User: How can an antibody grip a surface that mixes greasy side chains with charged ones and exposed backbone? The target is a bacterial LysR-type helix-turn-helix domain, and the binder is an Fv.

Target: MDIPFTLRQIQYFQAAASAGSIAAAAKHMNITPTALALALDELEKQLGLTLILRRKGRGVVLTSDGQRILEKSEDLIGSS

Starting Fv: VH: EVKLLESGPGLVAPSESLSITCTISGFSLTDYAVSWIRQPPGKGLEWLGVIRPDGSTSFNSLFKSRLSITRDNSKSQVFLEMDSLQTDDTAMYYCAKLLPNGTLDYWGQGTSVTVSS VL: EIVMTQSPKFMSTSIGDRVNITCKATQNIFLGLTWYQQKPGQSPQALIFLIFAHRTGVPARFTGSGSGTDFTLTINNVKSEDLADYFCLQSFSSLLTFGSGTKLEIK

Advisor: It has to cover hydrophobic patches without burying polar groups unpartnered. All structures and binding effects here are computed, not measured. Numbering is sequential along each chain. Binder residues carry HC (heavy chain) or LC (light chain); unprefixed residues are the target's.

User: HC N101 in CDR-H3 rests on L47 and hydrogen-bonds to its backbone, while LC S91 grazes M1 and D2. Hypothetically, would HC N101Q with LC S91K make binding worse or better?

Advisor: Worse, by prediction. No reliable pose emerges. The longer glutamine may overshoot the backbone, or lysine may crowd the target's N-terminus.

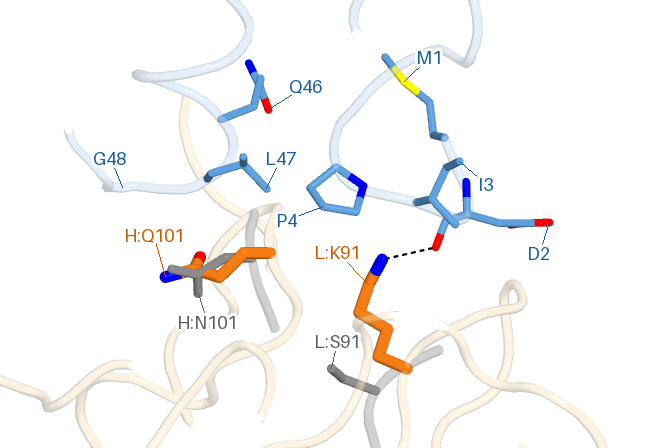
HC N101Q and LC S91K near L47 and M1, with old side chains gray, new ones orange and target residues blue. In every panel, a dashed line is a polar contact in that particular model; the text counts only contacts that most of the models share.

User: In CDR-L1, LC F30 touches L76 and S79, and LC L31 touches F5, I69, K72 and L76. Does LC F30W with LC L31I represent an improvement?

Advisor: Yes, a predicted improvement, and this candidate becomes the parent sequence. LC W30 covers F5, I10 and L76 and hydrogen-bonds to the K72 backbone, while LC I31 keeps only K72. The broader indole plausibly takes over the hydrophobic patch, though the swaps share the credit.

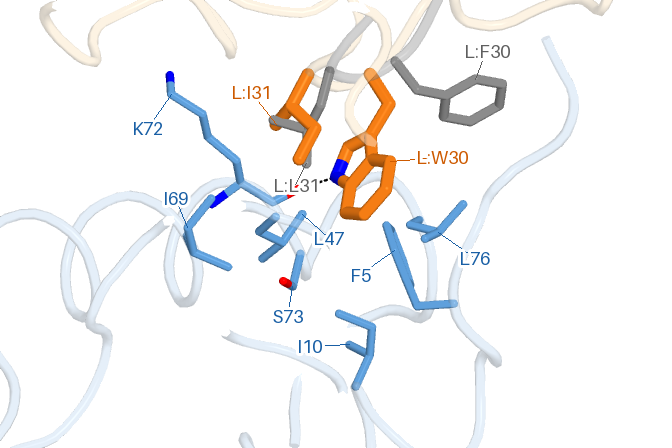
LC F30W and LC L31I beside F5, I10, K72 and L76.

User: HC N101 now also pairs backbone to backbone with Q46, and LC S91 brushes M1. Is HC N101S with LC S91G going to bind worse?

Advisor: Yes, far worse in the prediction, with no dependable pose. Serine may fall short of L47, and glycine may loosen CDR-L3.

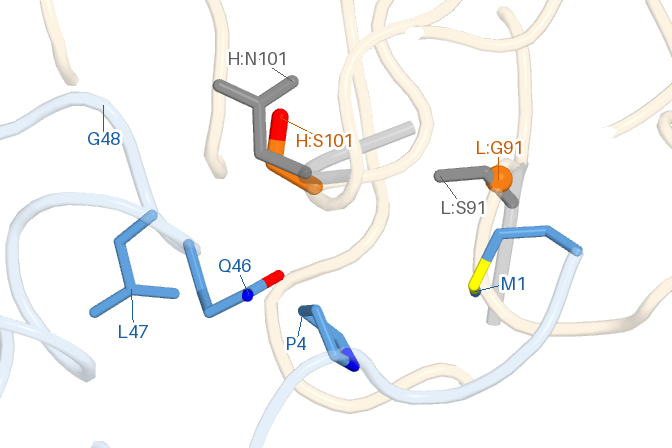
HC N101S and LC S91G near Q46, L47 and M1.

User: In CDR-L3, LC F92 leans on I3, and LC L95 has no lasting contact. Is LC F92P with LC L95E an improvement over the parent sequence?

Advisor: No, it is predicted to be on par and is not kept. LC P92 meets M1 and makes a backbone hydrogen bond with D2, perhaps offsetting the lost ring. LC E95 stays off the target.

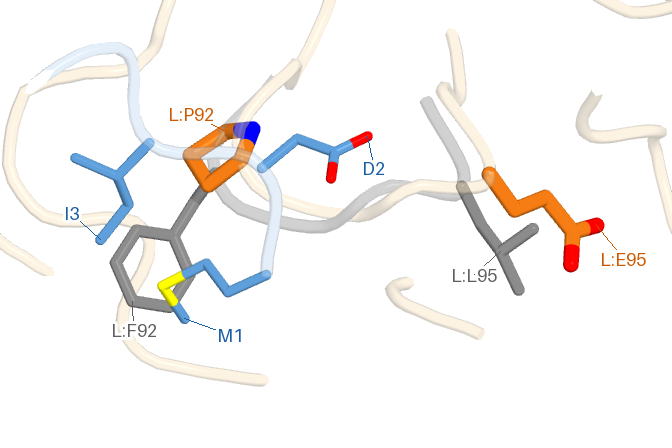
LC F92P and LC L95E by M1, D2 and I3.

User: HC L99 skims M1, and LC N28 has no steady partner. How would you classify the effect of HC L99G with LC N28Y on binding?

Advisor: Decreased, as modelled. LC Y28 lies against D75 and L76 and bonds to the L76 backbone, and HC R52 gains a salt bridge to D2. But HC G99 touches nothing steadily, and LC W30 loses its K72 bond, which may outweigh the gains.

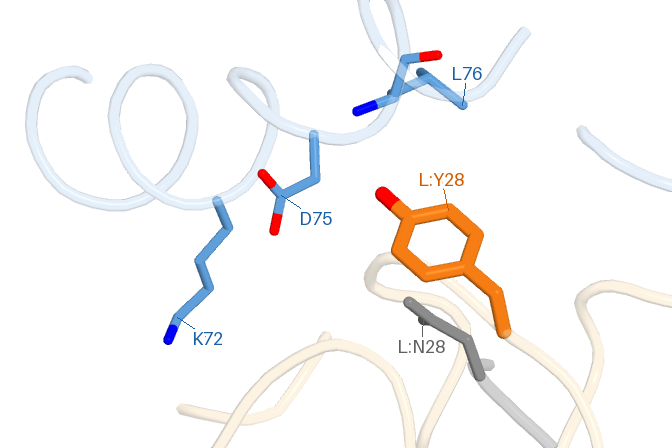
LC N28Y beside D75 and L76.

User: Take HC N101V, at the Q46 and L47 contact, with LC S93W, where serine grazes M1 and D2. Would binding be worse or better?

Advisor: Far worse, computationally, with no trustworthy pose. Valine's side chain cannot hydrogen-bond, and tryptophan may be too bulky here.

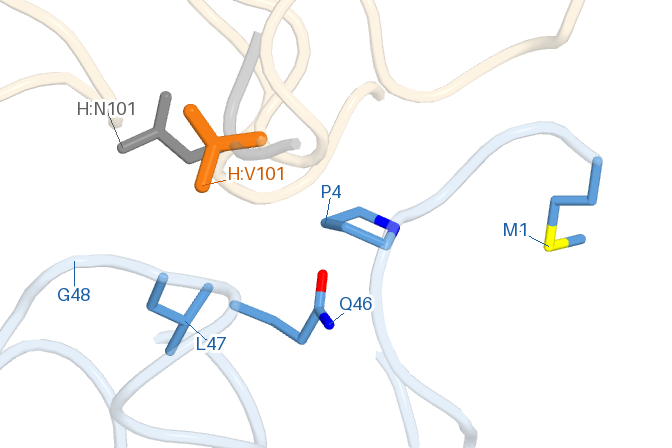
HC N101V near Q46 and L47.

User: In CDR-L2, LC I51 presses on K72, and LC A53 brushes L49. Does LC I51S with LC A53M improve binding?

Advisor: No, a large predicted regression. LC M53 reaches L49 and D65, but LC S51 leaves K72, LC F52 loses D65 and I69, and the LC G66 backbone bond to K72 disappears. Methionine may wedge the loop away from the helix.

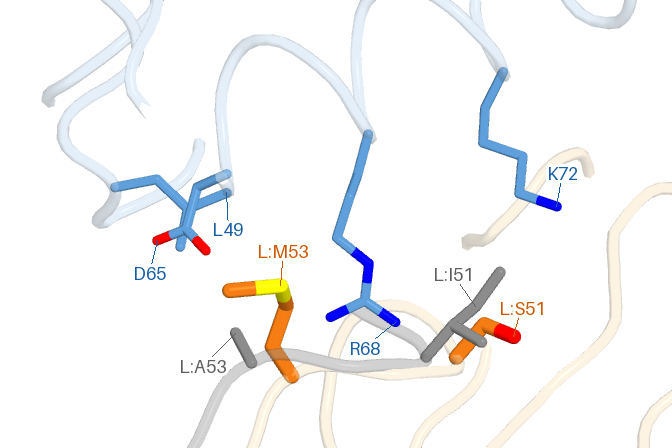
LC A53M and LC I51S near L49, D65 and K72.

User: LC G32 and LC R55 lack steady contacts, and LC F92 sits on I3. Are LC G32M, LC R55M and LC F92P together going to bind worse?

Advisor: No, better by prediction, giving a new parent sequence. LC M32 settles against P4, LC P92 again engages M1 and the D2 backbone, and LC M55 makes no steady contact. Since the earlier proline candidate is neutral, the P4 packing is a likely contributor, though it is not isolated.

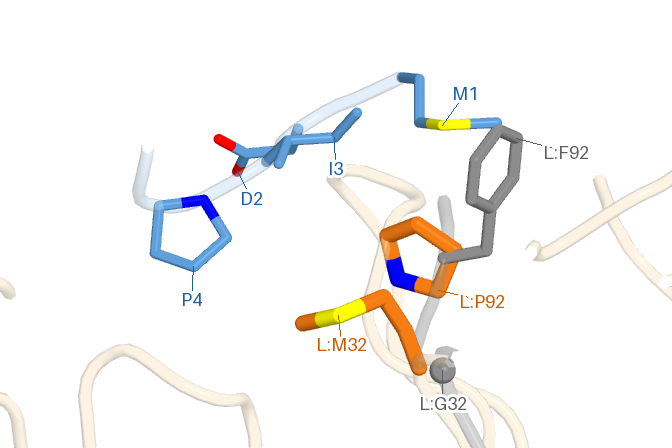
LC F92P and LC G32M beside M1, D2 and P4.

User: HC N101 holds Q46 and L47, and LC P92 holds M1 and D2. Is HC N101D with LC P92L an improvement over the parent sequence?

Advisor: No, a large predicted step backward, without a credible pose. Aspartate matches asparagine's size but cannot donate a side-chain hydrogen bond, and leucine may relax the CDR-L3 turn.

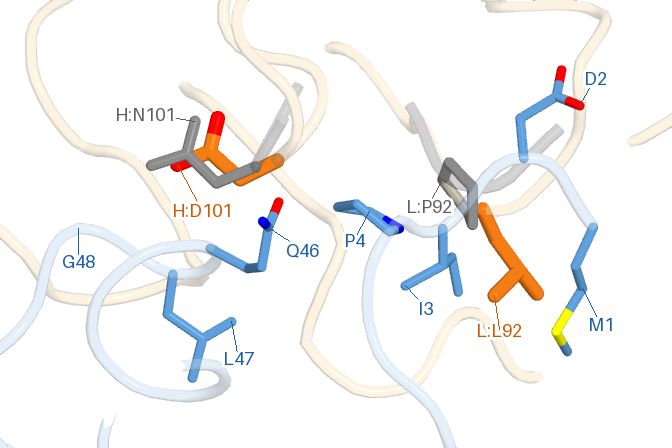
HC N101D and LC P92L near L47, M1 and D2.

User: HC P100 touches Q46. LC W30 covers F5, K72, S73 and L76 and bonds to the K72 backbone. How would you classify HC P100F with LC W30N?

Advisor: Predicted binding is sharply decreased. HC F100 still meets Q46, but LC N30 retains only L76. A small polar residue probably leaves the greasy patch exposed, and losing proline may also matter.

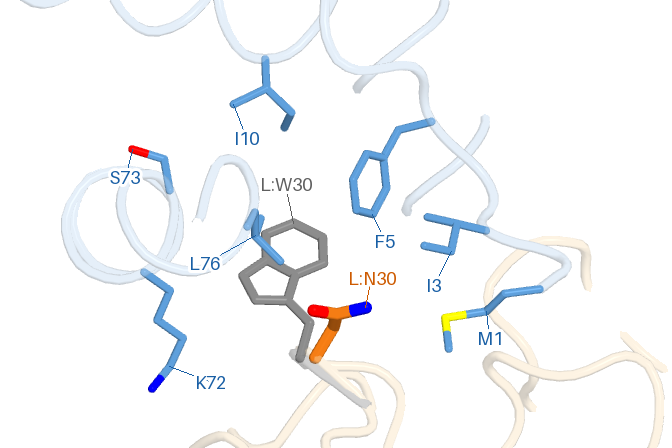
LC W30N near F5, K72 and L76.

User: LC I51 rests on K72, and LC A53 skims L49. Would LC I51V with LC A53S make binding worse or better?

Advisor: Neither, in the model, so the parent sequence stays. LC V51 and LC F52 lose K72, and the latter also loses D65. However, LC S53 hydrogen-bonds to D65 and LC S67 meets K72, which seems to compensate.

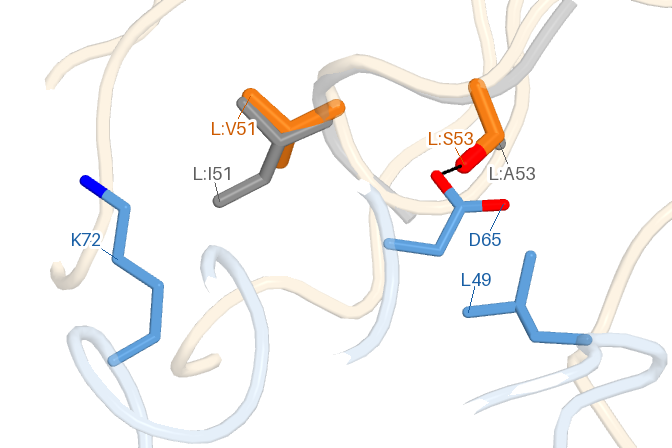
LC A53S and LC I51V near D65 and K72.

User: LC I31 touches K72, and LC F52 spans D65, R68, I69 and K72. Does LC I31A with LC F52W represent an improvement?

Advisor: No, a steep computed regression. LC A31 only grazes L76, LC W52 loses D65, and LC W30 lets go of F5 and K72. Shrinking one side chain while enlarging another may upset the fit along the helix.

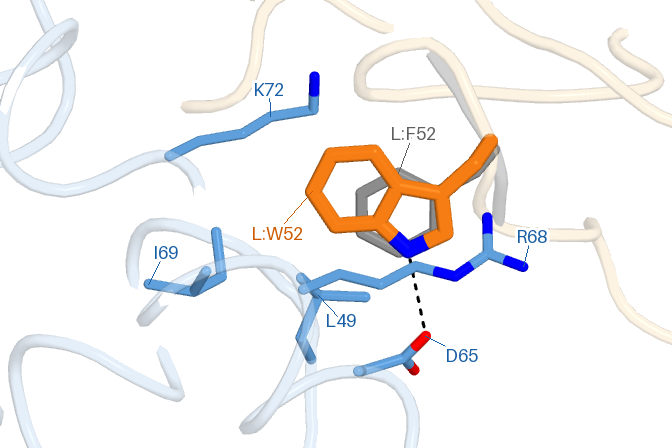
LC F52W against R68, I69 and K72.

User: HC R52 brushes D2, while LC W30 and LC F52 cover the F5 and I69 patches. Are HC R52K, LC W30E and LC F52D together going to bind worse?

Advisor: Yes, worse is the prediction. LC D52 forms salt bridges with R68 and K72, and LC E30 touches L76 and bonds to S79. HC K52 has no steady partner, and the LC G66 bond is lost. Exposed charge pairs apparently do not repay the lost hydrophobic cover.

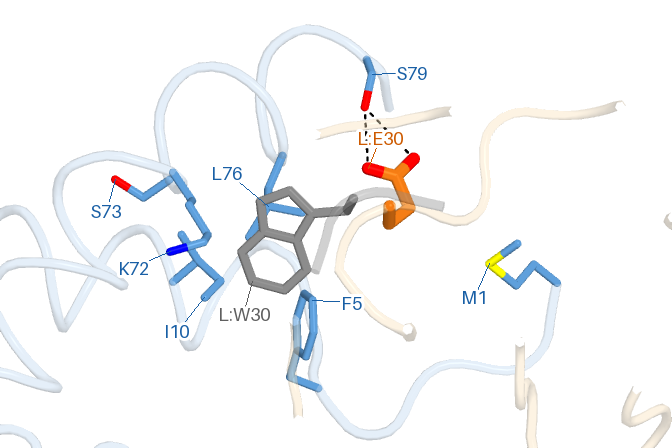
LC W30E near F5, L76 and S79.

User: LC F52 lies across D65, R68, I69 and K72, and LC S94 grazes D2. Is LC F52Y with LC S94D an improvement over the parent sequence?

Advisor: No, it is expected to fall far behind. LC Y52 bonds to D65 but loses I69, and LC D94 puts negative charge beside D2. Poorer packing and repulsion could both contribute.

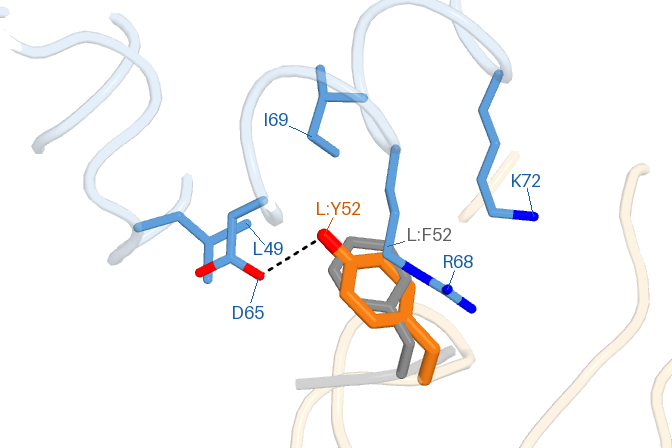
LC F52Y near D65, R68, I69 and K72.

User: LC W30 contacts F5, K72, S73 and L76, and LC L95 has no steady partner. How would you classify LC W30L with LC L95E?

Advisor: Predicted binding is increased, and this becomes the parent sequence. LC L30 nestles against I3 and L76, LC I31 gains L76, and LC N28 hydrogen-bonds to S79. LC E95 remains out of contact. Leucine may let its neighbours settle closer while staying hydrophobic, so the indole's backbone bond looks dispensable.

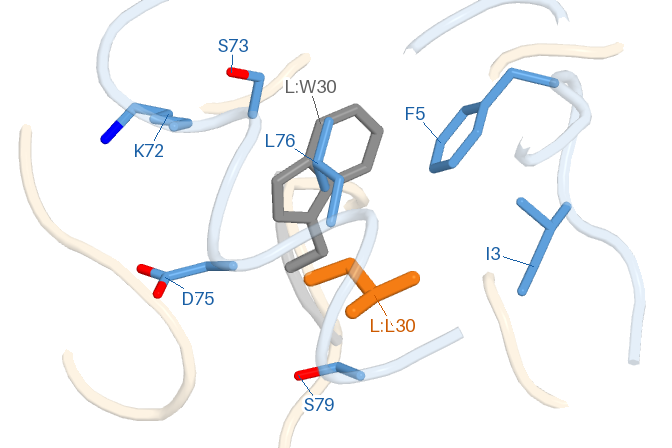
LC W30L beside I3, L76 and S79.

User: With LC N28 on S79 and LC L30 on I3 and L76, would LC N28R plus LC L30R make binding worse or better?

Advisor: Worse, as computed. LC R28 forms a salt bridge with D75, but LC R30 only skims the surface, and LC P92 loses its D2 bond. Again, a charge pair seems a poor trade for packing.

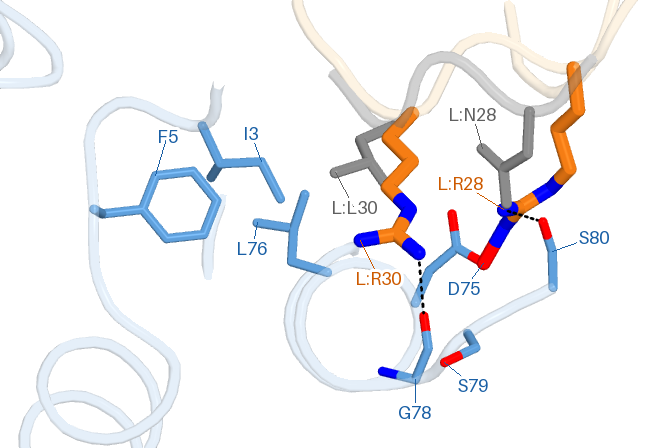
LC L30R and LC N28R near I3, D75 and L76.

User: HC P100 meets Q46, LC L30 meets I3 and L76, and LC I31 meets K72 and L76. Do HC P100Q, LC L30R and LC I31Y improve binding?

Advisor: No, a severe predicted regression, with no convincing pose. Added charge, added bulk or a looser CDR-H3 could each be responsible.

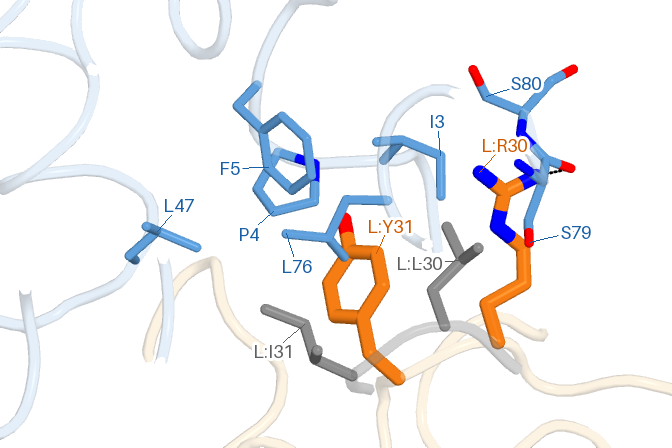
LC I31Y and LC L30R near I3, F5 and L76.

User: Which design comes out best, and what does this target want?

Advisor: The best carries LC F30L, L31I, G32M, R55M, F92P and L95E, with HC unchanged. It is predicted to bind far better than the start, with a confidently modelled interface.

Best design: VH: EVKLLESGPGLVAPSESLSITCTISGFSLTDYAVSWIRQPPGKGLEWLGVIRPDGSTSFNSLFKSRLSITRDNSKSQVFLEMDSLQTDDTAMYYCAKLLPNGTLDYWGQGTSVTVSS VL: EIVMTQSPKFMSTSIGDRVNITCKATQNILIMLTWYQQKPGQSPQALIFLIFAHMTGVPARFTGSGSGTDFTLTINNVKSEDLADYFCLQSPSSELTFGSGTKLEIK

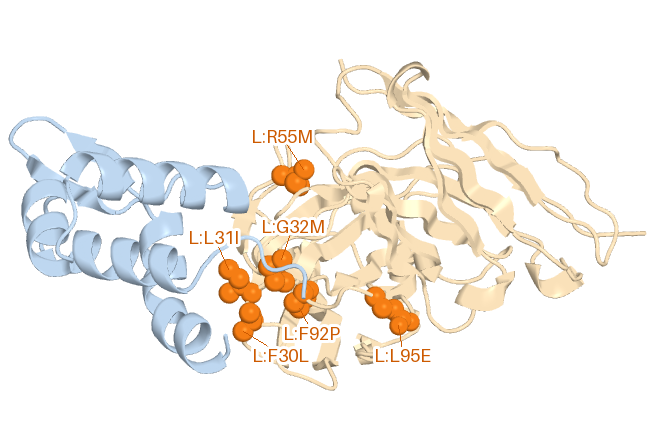
The final complex, with the target pale blue, the binder pale orange and changed side chains as orange spheres.

The predictions favor hydrophobic cover: leucine at LC 30 and isoleucine at LC 31 around L76, methionine at LC 32 on P4, and phenylalanine at LC 52 across D65, R68, I69 and K72. LC F49 and LC L50 cover L49, and LC I51 supports K72.

They also favor keeping the polar anchors: HC N101 to the L47 backbone, LC G66 to K72, LC N28 to S79, and HC R52 and the LC P92 backbone to D2. Every candidate replacing HC N101 loses its pose, though always alongside another swap.

The predictions discourage polar or charged residues at LC 30, replacing LC F52 or HC P100, and acid beside D2. These lessons come from combined swaps, so blame on any single position remains an inference.